# Shaping a minibinder against a GTP-binding protein

An arginine stood out from one helix of this GTP-binding protein, with an aspartate a turn away and a small alanine on its other side. Across that surface lay a 64-residue minibinder built from three helices and an acidic loop. All structures and outcomes here are computed predictions, untested by experiment.

Target: MKKCTILVTGSRSINSDADMLKIHDLLDSCSDQIISQGKLLDALIHGDAVGVDRICAEWCTPRSVIPKSFPIPQDYYDKYGKGAGVRRNQDMLEHLLELRAKGQDVYGLAFWDGSSNGTRDMITRMKASGLAVQVHLLGKPKSKRLI

Starting binder: MSAEELDFLESMLDILFALLKQGAISREFYIAAKNFLDLYLAINNPDYFDDDDDEEARRRRRRQ

Modelled complex:
């Protein structure tokens, strides 16, 4: 059976109970599509940030999906300063691309308020690497600069 | 950082991505240029990448 891994990214502002229910429904739909193709959703990669990352990790708990957490390493703050999270996003992408090179199907899934720049950065990194990325707009954007 | 400088840097990021999509620059060049601009933004506008907000982490620790 072909293994699949998804990378999730999303805005910290997306953290309400209503947002959680929407995200879990979208993850269920994604999982159902993968299963319908005769594939196994093996793992979910996330950055362990408040909001989307934690919501998606919780979705994995009652399921046979491995939550692969990428919290910002403590030395990244010394090495990169306020760029520490961007460097962690690159680590997440590199791990996903390693799984693709080993024969997994890999996908990106973003839950974005339309304005957060960390999520915008991760979306653009994934797209630039040729990954299929689904972007779901949740919440009200604070700016008009969309991808 | 000024609002004008921020607008300029964000426009450069958008142009780089558009050039990549058009095939006008390599993926390797795009990643290098993006990494430079992202680091510049992070250093000169510390709240730009809100995923790195240490203040949020400190508040959660205090509540425990």
């Amino acid at each position: 059976m072909k293994k699949c891994t998804i990378l999730v990214t999303g805005s910290r502002s997306i953290n309400s109970d209503a947002d959680m229910l929407k995200i879990h429904d979208l993850l269920d739909s994604c999982s159902d599509q993968i299963i319908s193709q005769g594939k196994l959703l093996d793992a979910l990669i996330h950055g362990d940030a408040v909001g989307v990352d934690r919501i998606c990790a919780e979705w994995c708990t009652p399921r046979s999906v491995i939550p692969k957490s990428f919290p910002i390493p403590q030395d990244y703050y010394d090495k990169y300063g306020k760029g520490a999270g961007v460097r962690r996003n690159q680590d997440m992408l590199e791990h996903l691309l390693e799984l693709r090179a080993k024969g997994q199907d890999v996908y990106g899934l973003a839950f974005w308020d339309g304005s957060s720049n960390g999520t915008r950065d991760m979306i653009t990194r994934m797209k630039a690497s040729g990954l299929a990325v689904q972007v779901h707009l949740l919440g009200k954007p604070k700016s008009k600069r969309l991808i | 950082m000024s609002a004008e400088e921020l607008d300029f840097l964000e426009s450069m990021l958008d142009i780089l991505f558009a050039l990549l999509k058009q095939g006008a620059i390599s993926r390797e060049f795009y990643i290098a240029a993006k990494n430079f601009l992202d680091l510049y933004l992070a250093i000169n506008n510390p709240d730009y990448f809100d995923d790195d907000d240490d203040e949020e982490a400190r508040r959660r620790r205090r509540r425990q």

Each variant added binder substitutions to the running best, initially the starting design, and was ranked against it.

## 1. F49R + D52E

This pair ranked far lower, with no reliable binding pose. The binder's loop residue F49 had rested against the target's V86, N117 and D121, while D52 only grazed the target. Putting a charge in place of the ring may have been costly, but the two substitutions were not separated.

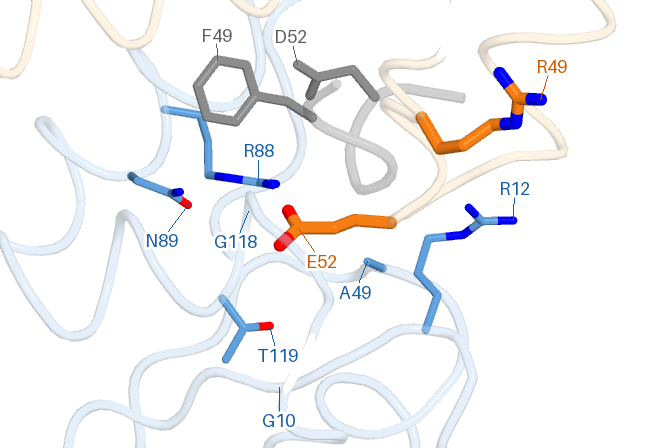
F49R + D52E overlaid on the earlier pose near target R12, R88 and G118, with old side chains gray, new ones orange and target residues blue. Dashes in these pictures mark polar contacts in a single prediction; a bond that most other predictions lack is treated as absent in the text.

## 2. F17T

F17T ranked about level, so F17 stayed. In the first helix, its ring had covered the target's T124, K127 and A128, whereas threonine just brushed T124. New contacts elsewhere, with target Q90 and Y80, may have compensated.

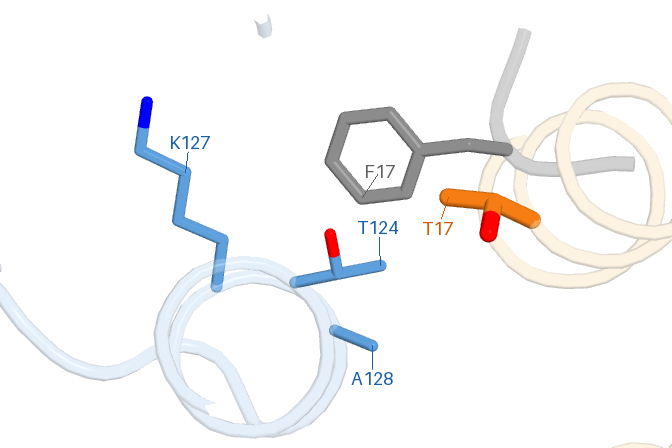
F17T beside target T124, K127 and A128.

## 3. Y48W + E56A

Together, these ranked far lower and left the complex uncertain. The loop's Y48 had packed and hydrogen-bonded against the target's N117, while E56, in the third helix, had no lasting contact. Neither could be blamed individually.

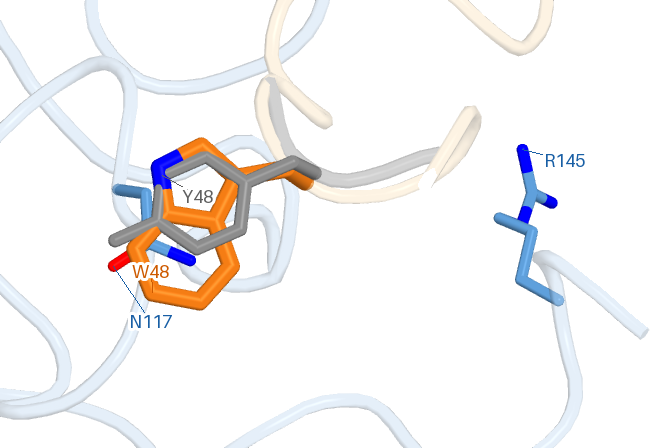
Y48W with target N117 and R145.

## 4. Y30F + R62A

The ranking hardly moved, and neither substitution was kept. In the second helix, phenylalanine lay against the target's A128 as tyrosine had, suggesting the hydroxyl mattered little here. Position 62 had no persistent contact before or after.

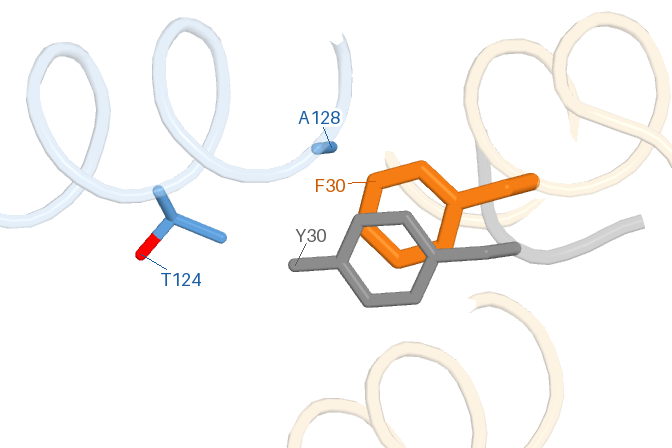
Y30F next to target T124 and A128.

## 5. F49E

On its own, F49E ranked far lower, and no dependable pose emerged. It replaced the ring touching the target's V86, N117 and D121 with a carboxylate. Losing that packing while bringing negative charge near D121 was a plausible cause.

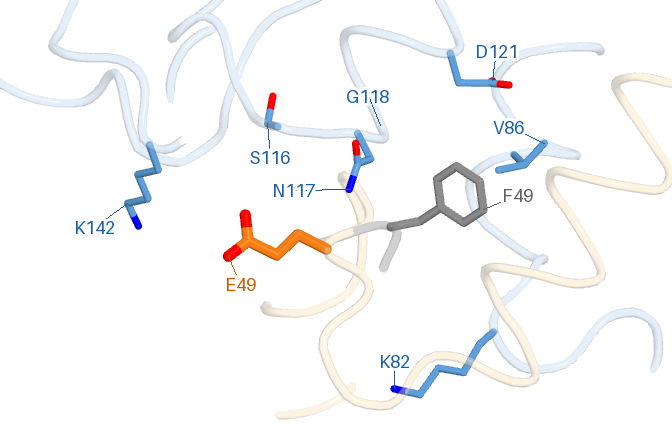
F49E overlaid on the earlier pose, near target V86, N117 and D121.

## 6. L20E + D38E + F49I + D53S

This variant ranked far lower, without a settled pose. L20 had touched the target's A128, D38 had paired with its R125 beside the like-charged D121, and binder D53 had skimmed its R12. The F49 ring was also gone, as in variants 1 and 5, hinting that even a hydrophobic replacement might not suffice.

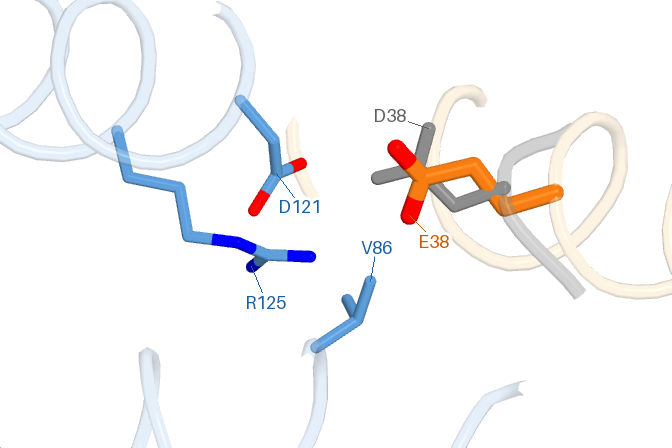
D38E overlaid on the earlier pose, by target V86, D121 and R125.

## 7. L39M + E56A

L39M + E56A ranked higher and became the running best. In the second helix, L39 had scarcely reached the target's Y80; the longer, flexible methionine packed against both Y80 and G83. Position 56 had no steady contact either way, and Y48 lost a hydrogen bond to target N117. Better packing was a likely explanation, though M39 was never tested alone.

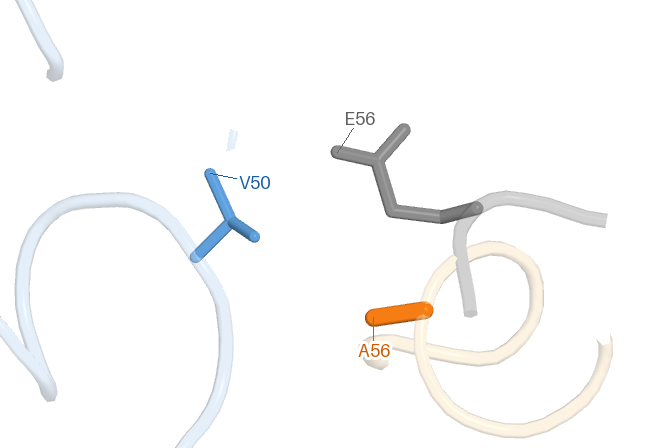
E56A near target V50, with the old binder overlaid on the new pose.

## 8. L20R + D38A + A57G + R60Y

These four ranked higher and were all carried forward. R20 kept leucine's contact with the target's A128 and added a hydrogen bond to its backbone, while binder R27 lost its own. A38 gave up a salt bridge with target R125 but also removed a negative charge beside D121.

The third helix gained a foothold where the old residues had none: G57 made a backbone hydrogen bond to the target's Y77, and Y60 lay against Y77 and G81. Any of these could have contributed.

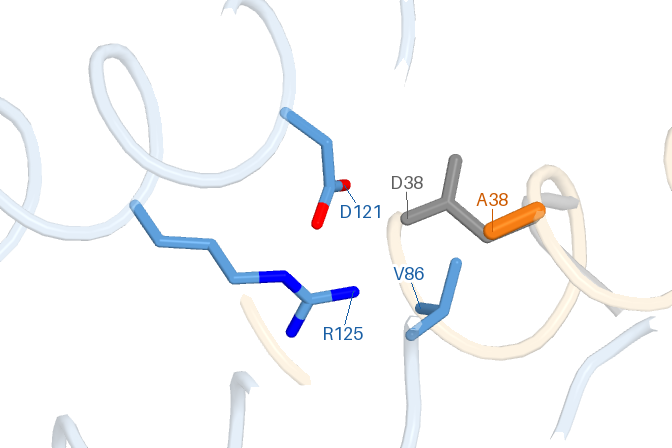
D38A among target V86, D121 and R125.

## 9. E10K + F17H

The variant ranked far lower and could not be placed with confidence. E10 had packed and made a backbone hydrogen bond with the target's R145, and F17 had covered its T124, K127 and I147. Lysine may have been repelled by R145, although the more polar histidine could also have played a part.

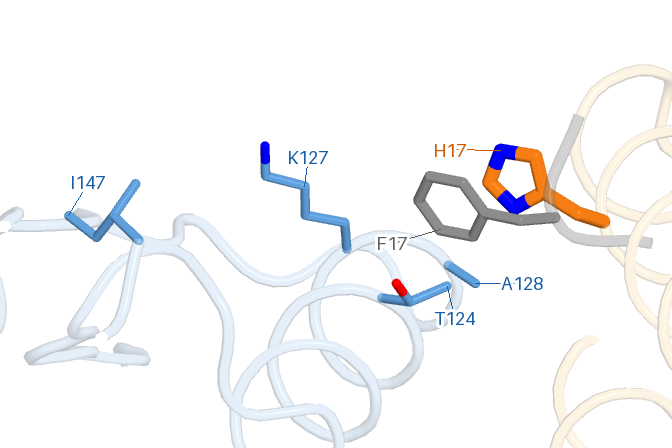
F17H facing target T124, K127, A128 and I147.

## 10. E10R + F17M + D50S + Y60N

This combination ranked far lower, its pose unresolved. It put a positive charge near the target's R145 and replaced the F17 ring. It also removed the acid pairing D50 with target R12 and the Y60 ring lying on target Y77 and G81. With so much disturbed, no single cause stood out.

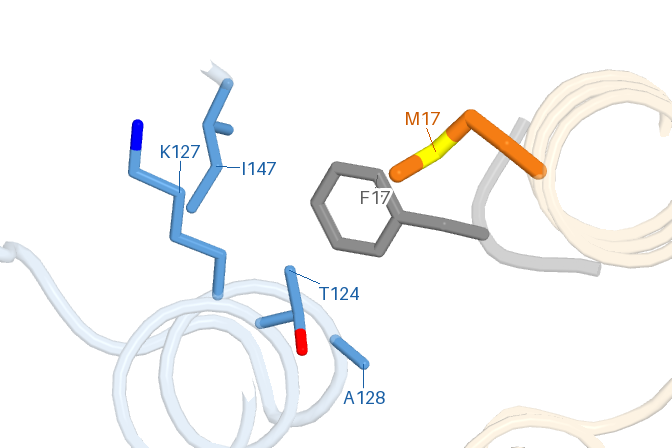
F17M overlaid on the earlier pose, against target T124, K127 and I147.

## 11. L13F + F17A

L13F + F17A ranked lower. Alanine kept none of F17's packing on the target's T124, K127 and I147, and F13 lost leucine's faint touch on R145. E10's backbone hydrogen bond to R145 went too. Since threonine had been tolerated at 17, the missing ring might not have been the whole explanation.

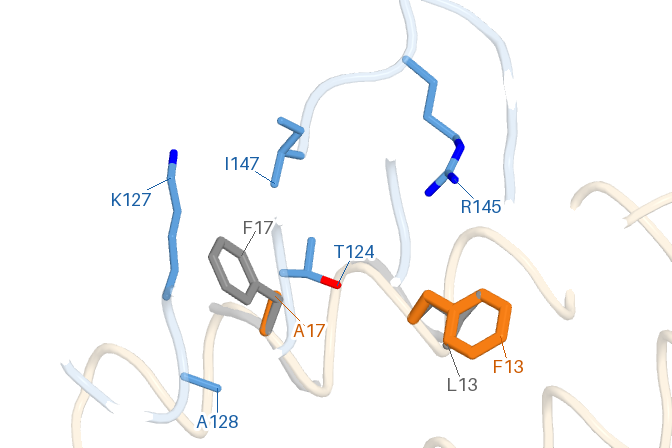
L13F + F17A with target T124, K127, R145 and I147.

## 12. D14P + R61K

These substitutions ranked lower. Proline removed D14's salt bridge to the target's R145 and may have distorted the first helix, since E10 also lost hold of R145. Unlike R61, K61 did not stay near the like-charged target K82, but any relief was evidently insufficient.

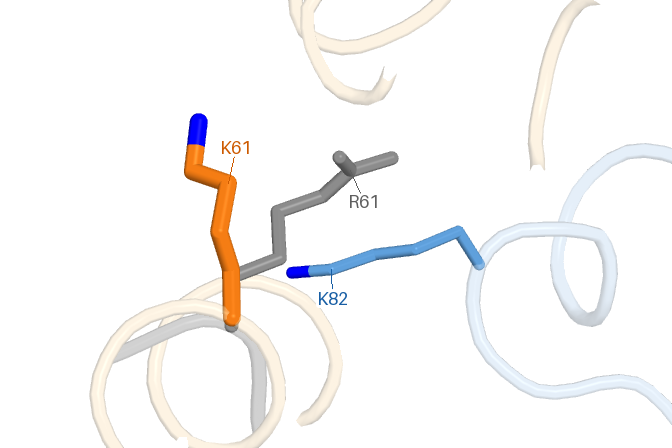
R61K near target K82.

## 13. Y48W

Y48W ranked higher, giving a new running best. Tryptophan kept the packing and backbone hydrogen bond with the target's N117 but dropped tyrosine's other hydrogen bond. Elsewhere, binder N35 bonded to target Q90, and A38 and M39 packed on target V86, while contacts with K82 fell away.

The larger ring may have reseated the binder. Both substitutions from variant 3 were now present, so their effect apparently depended on the surrounding sequence.

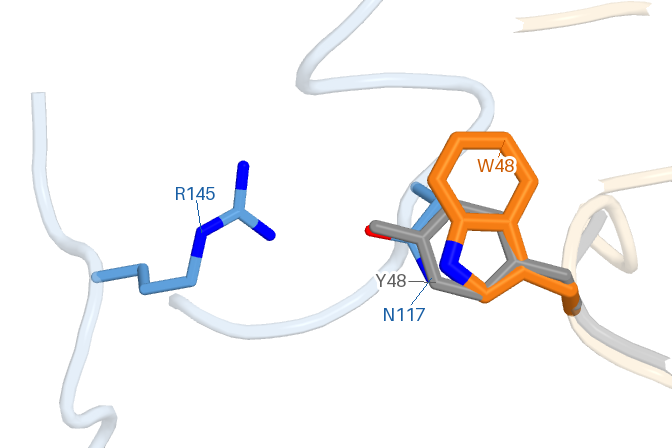
Y48W alongside target N117 and R145.

## 14. F17I + Y30F + W48L + D54V

This set ranked far lower and yielded no trustworthy pose. It removed the rings packing on the target's T124–A128 stretch and N117. It also took away the polar groups suited to the hydrogen bonds from Y30 to target T124 and from D54 to target Y77. The losses may have compounded.

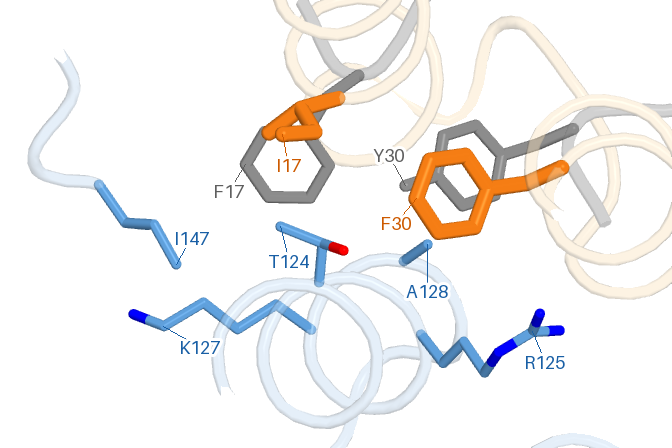
F17I + Y30F overlaid on the earlier pose, near target T124, K127 and A128.

## 15. E10P + R20Q + A38V + D54E

The result ranked far lower, with the binder's position in doubt. E10 had formed a salt bridge with the target's R145, R20 had bonded to its A128 backbone, A38 had sat against V86, and D54 had bonded to Y77. Proline in a helix was one suspect, and crowding by valine another.

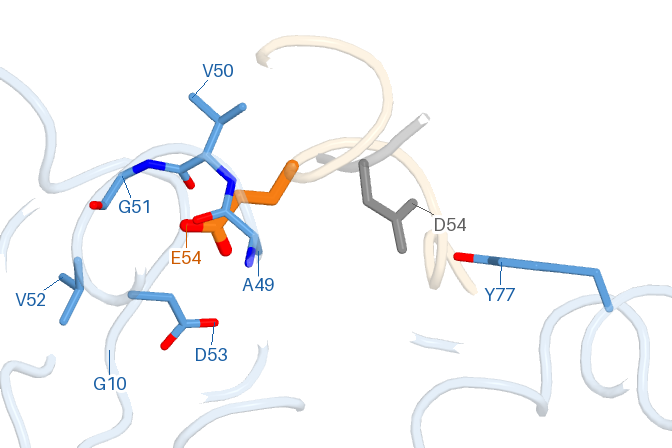
D54E overlaid on the earlier pose, near target V50, D53 and Y77.

## 16. I31G + K34Y

I31G + K34Y ranked far lower. Glycine lost I31's packing on the target's L93 and R125 and may have loosened the second helix. Y34 touched target D121, T124 and R125, but offered D121 only a hydrogen bond in place of lysine's salt bridge. Binder R20 also let go of target A128.

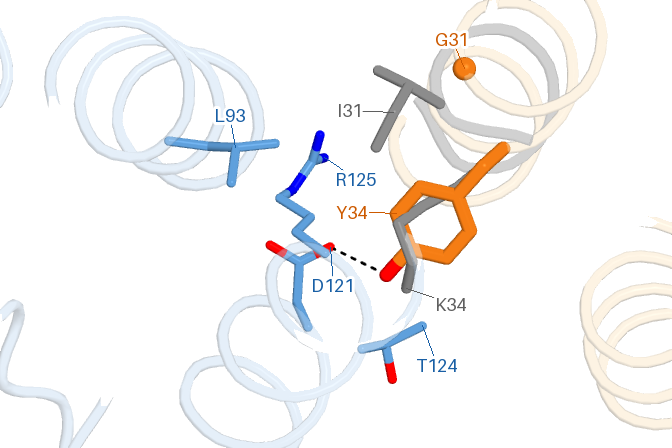
I31G + K34Y among target L93, D121, T124 and R125.

## 17. D14E

D14E ranked about the same and was not adopted. Glutamate preserved the salt bridge with the target's R145 and added some packing, suggesting that charge mattered more than length here.

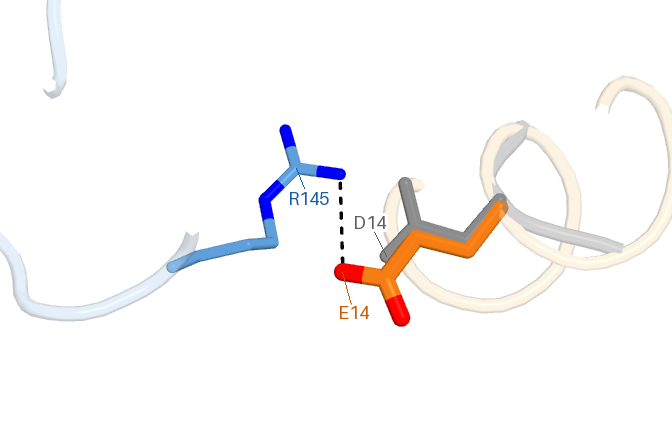
D14E beside target R145.

## What this target wants

The overall best was variant 13, carrying L20R + D38A + L39M + Y48W + E56A + A57G + R60Y. It ranked far higher than the start, with a confidently predicted interface.

Final binder: MSAEELDFLESMLDILFALRKQGAISREFYIAAKNFLAMYLAINNPDWFDDDDDEAGRRYRRRQ

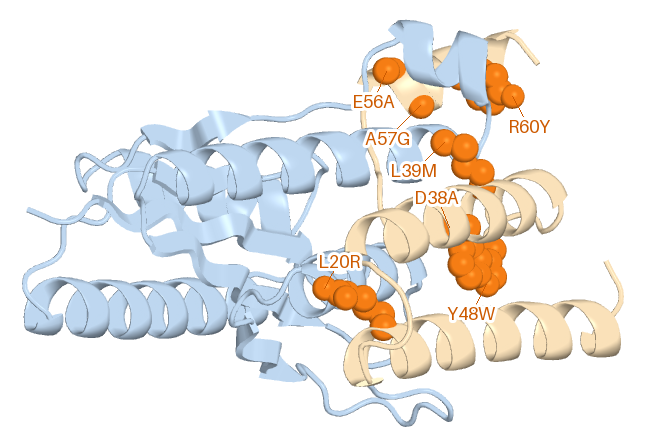
The final complex, with the target pale blue, the binder pale orange and substituted side chains as orange spheres.

The predictions favored an aromatic loop, with F49 against the target's V86 and W48 on its N117. These had the most direct support, from single substitutions. Acids suited binder positions 10 and 14, facing target R145, and position 50, facing R12. The loop's D51 also hydrogen-bonded around target G118 and T119, though it was never varied.

In the second helix, the favored design had hydrophobic I31 on target L93, positive K34 at D121, small A38 at V86 and flexible M39 on Y80. Binder R20 bonded to the backbone of target A128, and Y60 covered Y77. F17 packed broadly, although threonine was tolerated in the starting design.

The predictions argued most clearly against a negative charge at binder position 49. On the weaker evidence of combined substitutions, they also disfavored positive charge at 10, proline in the first helix, and giving up I31 and K34 together.